The target is G protein 2 of the Mu-like prophage FluMu, or possibly one domain of it.

Target sequence: MIKIEIDDRKFKAEMEELIRRVTDRRALMRQIAGIMHYAVEENFAEQGRPRWLPLSPKTIAMRQKKGYWPGKILQMRGELAASITQQSDNDSAIVGTNKVYAAIHQFGGKAGRGKKVDIPARPFLKLTDEDLEEIKRAVVEYLKGGG

Its site spans helical surfaces around Phe11 to Met36 and Leu132 to Lys144, an exposed strand from Ser92 to Thr97, and the short helix that follows that strand. The binder is an 85-residue miniprotein that pairs its second strand with the target's and lays its third and fourth helices against the helical surfaces.

Starting binder: QSEYEKAKEKGSPVVVKNGKPKPVSKELAKNFLNGGALKIELEVPKKLLEKGREYLKKPPELPFEEKEKLRNEIIESLFKQIDEI

Co-folded model of the target and the binder:
């Protein structure tokens, strides 16, 4: 009787805490958003993880001829990196940018007049396996409760 | 047709999950409307939460193993989603 009653009270307390944490996940999602934000900044700092492909010599020459200097490309990348923000709610963690040129940077594509310029993908909205493991550890620790 | 062009035609912000684009709701994506975002979602099935709450109000007379099974189902619902990232 006493042993069974003590076990039930401990289990009930643990279940109450679990229900509370999985119902209100805002702290966890905020932590995940922070991990994602850091990962995106590292993609810019390392110039890709793995490193982004360089522009072809033909594309470089075409951009120089049309007045797209290498410095302007680096300036746009710096502005893109500086525009990264994070948000979260109970269901989601999100990190991103409002810059209109983000998608062509991320996926690559044809750009310029008549779509003559090939831009290789330079993905920055990306998580490495190590970033994913950090997120998984955050979830495990959150469910354990620190509690 | 590139993934960039598909996302732009839909008029949705581009969201990337594990390197793949997905649309987001406009409420969450309003700050990213013209750009792009990376998103992770986690949810717990409402049925599991209801079962847990009902257990807390009036615990059924079940063996301890059945009580642990409920707790483990809730935990596994999150781990399954994380393993899919």
């Amino acid at each position: 009787m006493i042993k069974i009653e003590i076990d039930d009270r401990k289990f009930k307390a643990e279940m109450e805490e679990l229900i509370r944490r999985v119902t209100d996940r805002r702290a966890l999602m905020r932590q995940i958003a922070g991990i994602m934000h850091y990962a995106v900044e590292e993609n810019f700092a390392e110039q890709g993880r793995p490193r982004w492909l360089p522009l072809s010599p033909k594309t470089i020459a075409m951009r120089q001829k049309k007045g797209y200097w290498p410095g302007k490309i680096l300036q746009m990348r710096g502005e893109l990196a500086a525009s990264i923000t994070q948000q979260s709610d109970n269901d989601s963690a999100i990190v991103g940018t409002n810059k209109v040129y983000a998608a062509i940077h991320q996926f690559g594509g044809k750009a310029g007049r008549g779509k003559k310029v090939d831009i290789p993908a330079r993905p920055f909205l990306k998580l490495t396996d190590e970033d994913l493991e950090e997120i998984k550890r955050a979830v495990v620790e959150y469910l354990k409760g620190g509690g | 047709q590139s993934e960039y062009e598909k996302a732009k035609e839909k008029g949705s912000p581009v969201v990337v999950k594990n390197g793949k684009p997905k649309p987001v709701s406009k409420e969450l994506a309003k700050n990213f409307l013209n750009g792009g975002a990376l998103k992770i979602e986690l949810e717990v099935p409402k049925k599991l939460l209801e079962k847990g709450r009902e257990y807390l109000k009036k615990p059924p007379e079940l063996p301890f193993e059945e009580k642990e099974k409920l707790r483990n189902e809730i935990i596994e619902s999150l781990f399954k989603q994380i393993d899919e990232i």

Every verdict on binding here comes from predicted structures, so structures and outcomes alike are computed, not measured.

## Step 1: Strand 2 to helix 4

Glu41Leu, Val44Ile, Arg71Pro and Ile74Arg: a far worse binder in prediction. The variant cannot be placed reliably on the target. In the starting design, Arg71 forms a salt bridge with target Glu14, and Ile74 rests against target Leu18 and Val22. Proline may disrupt helix 4 while arginine brings charge to a nonpolar patch. The starting design remains the running best.

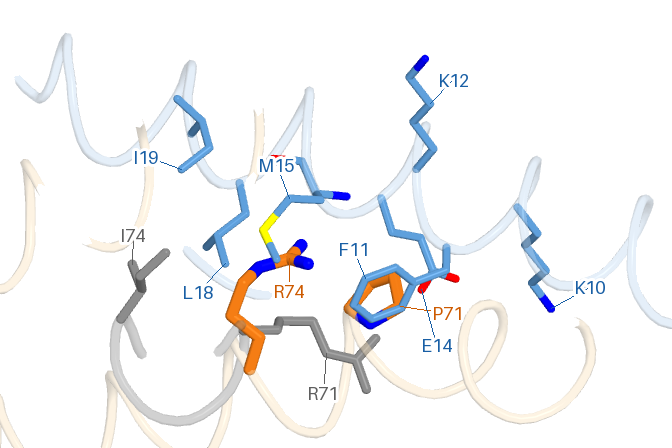
Arg71Pro and Ile74Arg overlaid on the earlier pose near target Phe11, Glu14 and Leu18, with old side chains gray, new ones orange and target residues blue. The close-ups each come from a single predicted structure, whose polar contacts are dashed; the text follows the consensus of the predictions, so the two can differ.

## Step 2: Strand 2 to helix 3

Glu41Thr, Leu42Asp, Leu49Tyr and Leu56Tyr leave a far weaker predicted binder, again without a reliable placement. Leu42 originally meets target Met29, and Leu56 meets target Lys12, Met15 and Glu16. Burying aspartate beside methionine could be costly, though any of the replacements may contribute. All are discarded.

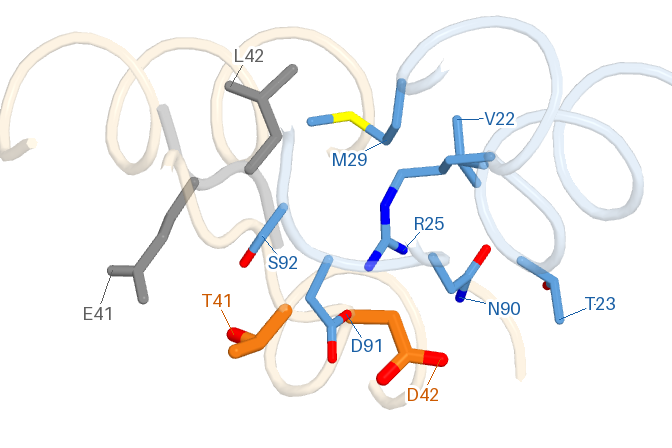
Leu42Asp and Glu41Thr overlaid on the earlier pose near target Arg25, Met29 and Asp91.

## Step 3: Around strand 2, and helix 4

The predicted affinity conferred by Gly35Asn, Gly36Tyr, Glu41Asn and Leu70Gln trails that of the running best. Asn35 hydrogen-bonds to the target backbone at Thr97 and Asn98, and Tyr36 reaches target Ala103. However, binder Phe32 loses target Gly96 and Thr97, and position 70 loses target Met15. The new contacts apparently do not repay the lost packing.

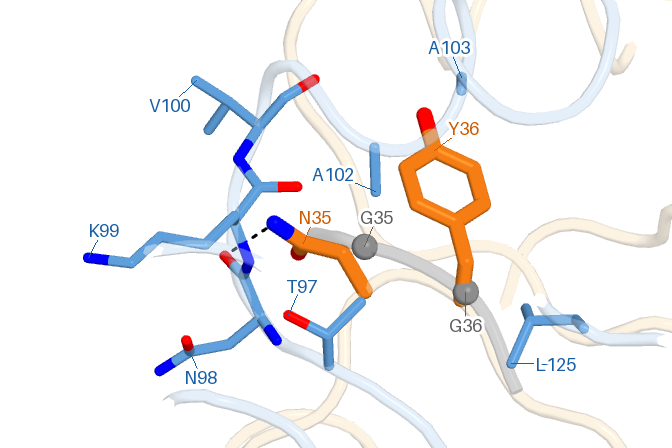
Gly36Tyr and Gly35Asn beside target Thr97, Asn98 and Ala103.

## Step 4: Larger side chains

Val24Leu, Asn34Phe, Gly52Tyr and Ile74Trp together neither help nor hurt predicted binding. In helix 3, Tyr52 gains target Met15, Leu18 and Ile19, while Trp74 keeps target Val22 and trades Leu18 for Leu143. Polar links to target Thr23 and Asp8 disappear, perhaps offsetting the gains. The set is not kept.

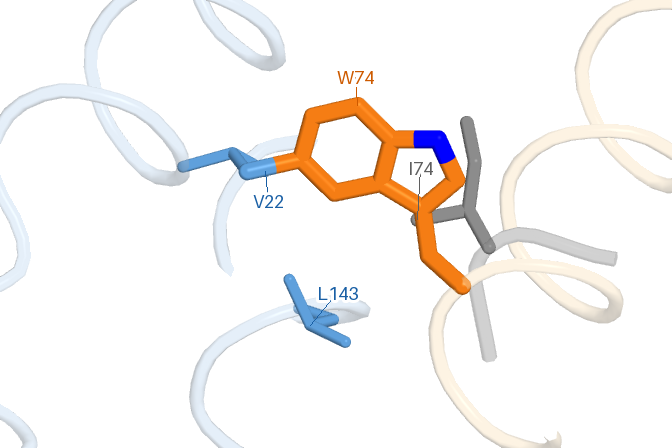
Ile74Trp near target Val22 and Leu143, with the old binder overlaid on the new pose.

## Step 5: The amino-terminal half

With Tyr4Phe, Val16Asn, Asn18Asp and Lys39Ala in place, predicted binding stays level. Phe4 in helix 1 keeps target Ala103 but loses Phe107, and Ala39 settles against target Ile94. Loop positions 16 and 18 have little contact before or after, which may explain their tolerance. The running best stands.

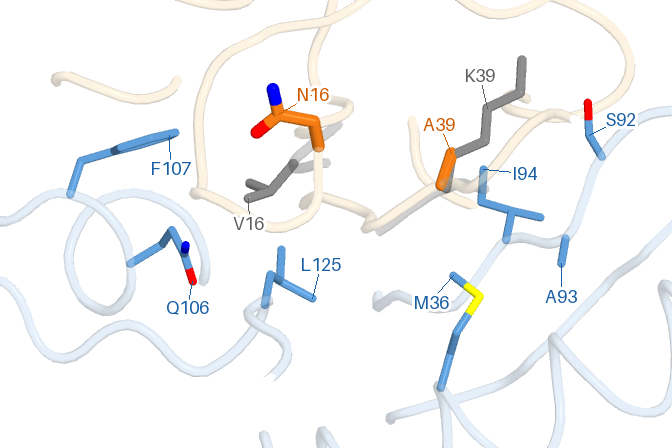
Lys39Ala and Val16Asn with target Ile94, Phe107 and Leu125.

## Step 6: Helix 1 and the strand 2 region

After Tyr4Phe, Asn34Ser, Lys39Ala and Leu42Phe, the binder is expected to bind as before. Ser34 hydrogen-bonds to the backbone of target Asn98. Phe42 keeps target Met29 and adds Ile32, but loses a hydrogen bond to Arg25. Position 42 seems to accept a larger nonpolar side chain, though nothing is carried forward.

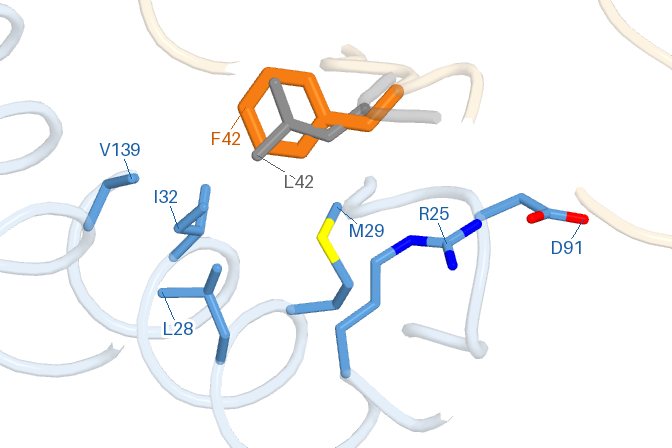
Leu42Phe among target Arg25, Met29, Ile32 and Asp91.

## Step 7: Position 13 in strand 1

Pro13Phe: a better binder in prediction. Proline makes no lasting contact, whereas phenylalanine nestles among target Ala102, Ala103, Gln106, Phe107 and Leu125. Binder Tyr4 and Val15 also gain target Ile104 and Leu125, respectively, while a few contacts from helices 3 and 4 are lost. This replacement stands alone and so earns the credit, probably because the ring covers a largely nonpolar patch that proline leaves unfilled. The variant becomes the running best.

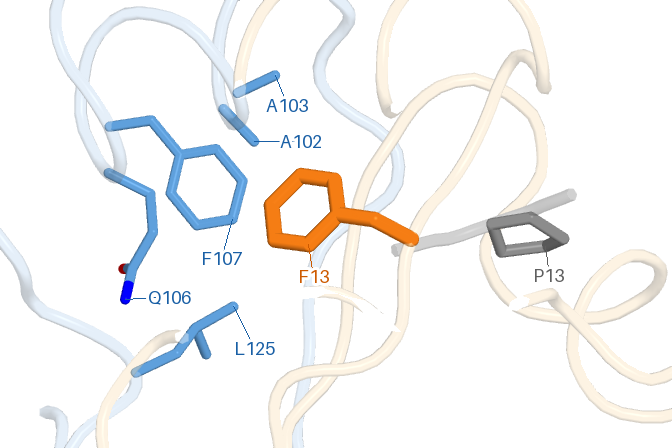
Pro13Phe with target Ala102, Ala103, Gln106, Phe107 and Leu125.

## Step 8: Strand 2 and helix 4

Ile40Glu, Phe64Ser, Arg71Tyr and Ile74Val leave a weaker predicted binder. Glu40 preserves the strand pairing but sets a charge against target Met36. Ser64 gives up the ring's contacts with target Lys10 and Phe11, Tyr71 loses target Leu143 and Lys144, and Val74 shifts from target Val22 to Leu18. Charge burial and lost packing are both plausible causes.

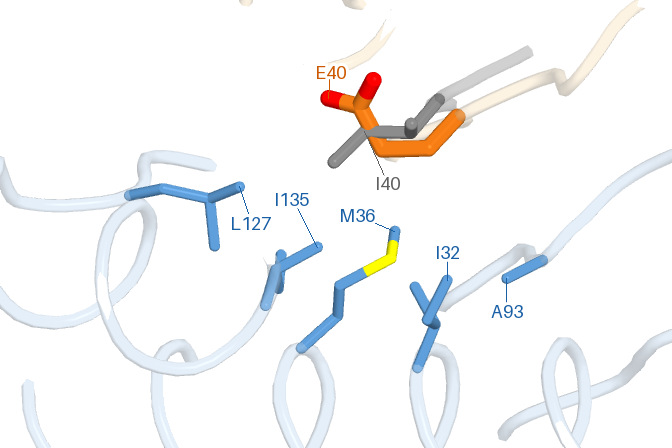
Ile40Glu near target Ile32, Met36 and Ala93.

## Step 9: Position 52 in helix 3

The computed affinity conferred by Gly52Ala roughly equals that of the running best. The added methyl group meets target Ile19, but other binder residues lose contacts with target Met15 and Val22. Alanine generally suits a helix better than glycine does, yet no net benefit appears, and glycine stays.

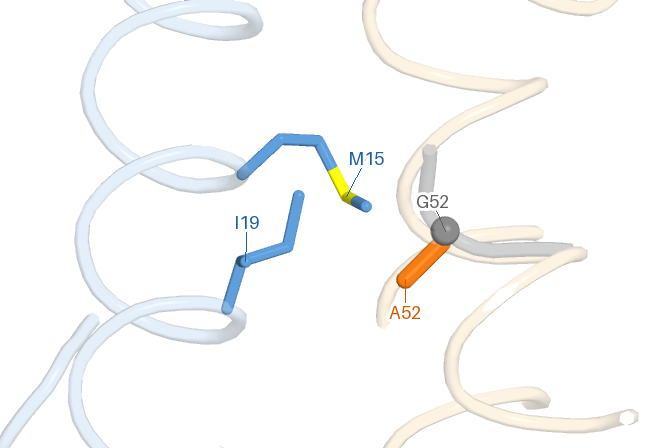
Gly52Ala beside target Met15 and Ile19.

## Step 10: Strand 1 and helix 4

Val15Phe, Lys67Ser, Phe79Tyr and Asp83Phe together hurt predicted binding. Phe15 adds target Gln106 and Phe107, but Tyr79 loses target Val139. The salt bridges from Lys67 to target Glu14 and from Asp83 to target Lys136 also vanish. These losses along helix 4 may outweigh the added ring contacts.

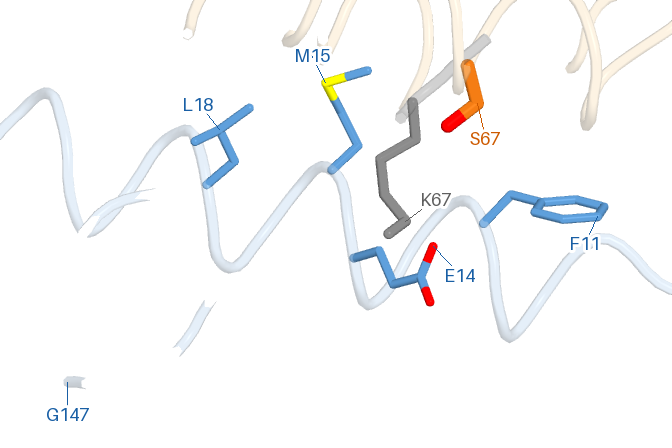
Lys67Ser near target Phe11, Glu14 and Met15.

## Step 11: Loops and strand 2

With Gly19Leu, Leu33Met, Glu41Asn and Pro59Leu in place, modelled binding falls. Asn41 gains a hydrogen bond to target Ser92, and Leu59 adds target Lys12. Elsewhere, binder Val15 and Pro21 lose target Leu125 and Phe107, respectively. These mixed changes do not clearly explain the decline.

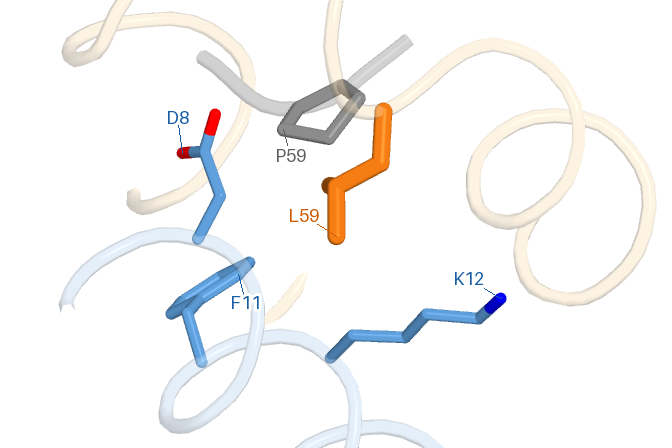
Pro59Leu beside target Asp8, Phe11 and Lys12.

## Step 12: Helix 2, its loop and helix 3

After Ala29Leu, Phe32Tyr, Leu33Pro and Gly52Ala, the binder is expected to bind tighter. Tyr32 keeps the ring's contacts with target Ile94, Gly96 and Thr97, adds Gln87, and hydrogen-bonds to the side chain and backbone of target Thr85. Pro33 leans on target Asn98 and may stiffen the loop, while binder Lys17 gains a backbone hydrogen bond with target Leu127.

Leu29 makes no lasting contact, and Gly52Ala is neutral alone, so the loop replacements are the likeliest contributors, although neither is isolated. All four enter the running best.

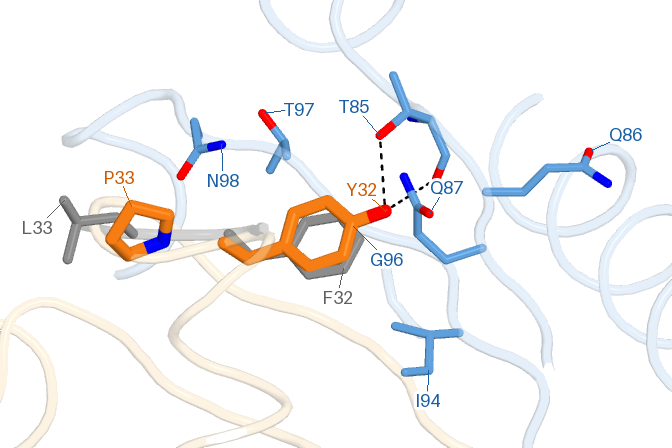
Phe32Tyr and Leu33Pro with target Thr85, Gln87, Ile94 and Asn98.

## Step 13: Helices 1 and 4, and position 32

Glu3Leu, Tyr32Phe, Phe64Glu and Phe79Lys: a far worse binder in prediction. Without the hydroxyl, position 32 loses its hydrogen bonds to target Thr85. Leu3 leaves target Phe107, Glu64 leaves target Lys10, Phe11 and Glu14, and Lys79 retains only target Val140. Several regions loosen at once, which may account for the size of the drop.

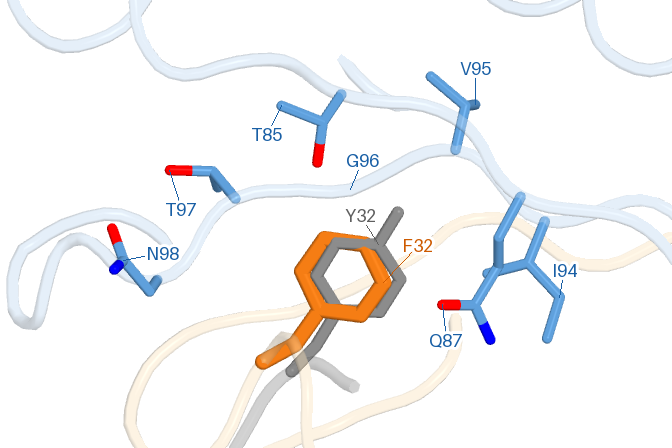
Tyr32Phe near target Thr85, Gly96 and Thr97.

## Step 14: Loop position 44

Val44Arg leaves a weaker predicted binder. Valine rests against target Val22. Arginine instead forms a salt bridge with target Asp91 but also approaches the positive charge of target Arg25. Repulsion and the lost nonpolar contact probably cost more than the salt bridge returns.

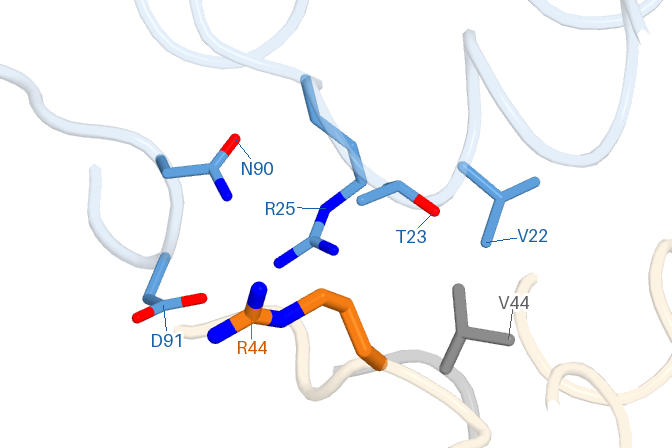
Val44Arg among target Val22, Arg25 and Asp91.

## Step 15: Strand 1, loops and helix 4

The modelled affinity conferred by Val15Ala, Asn18Ser, Val44Pro and Phe79Lys trails that of the running best. Ala15 loses target Phe107 and only grazes Leu125, and Pro44 moves from target Val22 to Arg25. Lys79 again loses target Lys136 and Val139, suggesting that a flexible, charged chain substitutes poorly for the ring.

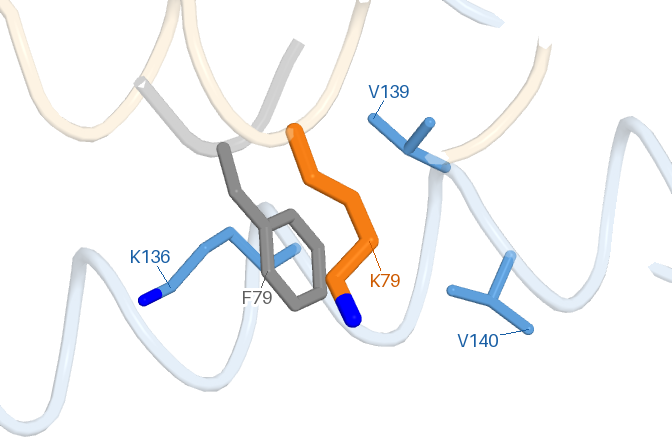
Phe79Lys beside target Lys136, Val139 and Val140.

## Step 16: Both strands and nearby loops

Phe13Tyr, Val16Ala, Asn34His and Ile40Arg together hurt predicted binding. Tyr13 hydrogen-bonds to the backbone of target Ala103 but loses Ala102, Gln106 and Leu125. Arg40 keeps the strand pairing while placing charge against target Met36, and binder Lys17 loses target Leu127. Added polarity at either nonpolar site could be responsible, and the set is dropped.

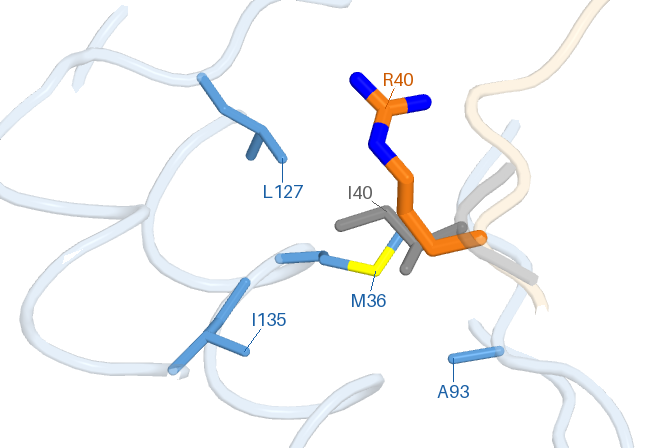
Ile40Arg near target Met36, Ala93 and Leu127.

## What the target wants

The best design overall comes from step 12. It carries Pro13Phe, Ala29Leu, Phe32Tyr, Leu33Pro and Gly52Ala, and is predicted to bind far better than the start, with a confidently modelled interface.

Final binder: QSEYEKAKEKGSFVVVKNGKPKPVSKELLKNYPNGGALKIELEVPKKLLEKAREYLKKPPELPFEEKEKLRNEIIESLFKQIDEI

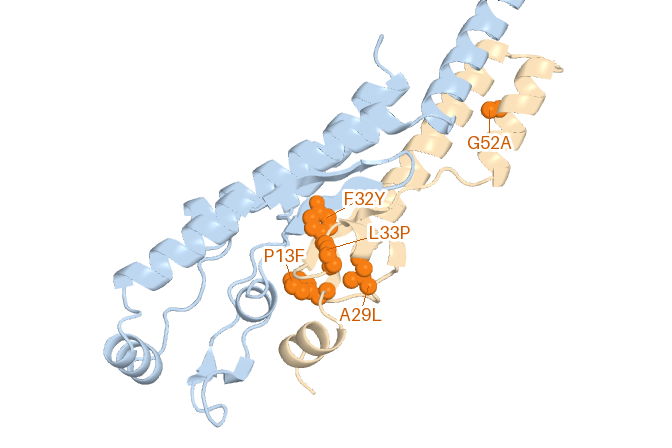
The whole final complex, with the target pale blue, the binder pale orange and side chains that differ from the start as orange spheres.

The predictions favor a binder whose backbone at positions 36, 38, 40 and 42 pairs with target Thr97, Val95, Ala93 and Asp91, while nonpolar side chains at 38, 40 and 42 cover target Met36 and Met29. They favor phenylalanine at 13 against the patch around target Ala103 and Phe107, the only gain traced to a single replacement. With less certainty, they favor tyrosine at 32, bonded to target Thr85 and followed by proline.

Against the target's helices, the favored design keeps nonpolar residues at 44 and 74 beside target Val22, and phenylalanines at 64 and 79 over target Phe11 and Val139. Lys67 and Asp83 complement target Glu14 and Lys136.

The predictions disfavor arginine at 44. On the weaker evidence of grouped replacements, they also disfavor charge at 40, 42, 64, 74 or 79, proline at 71, and removal of the salt bridges from helix 4.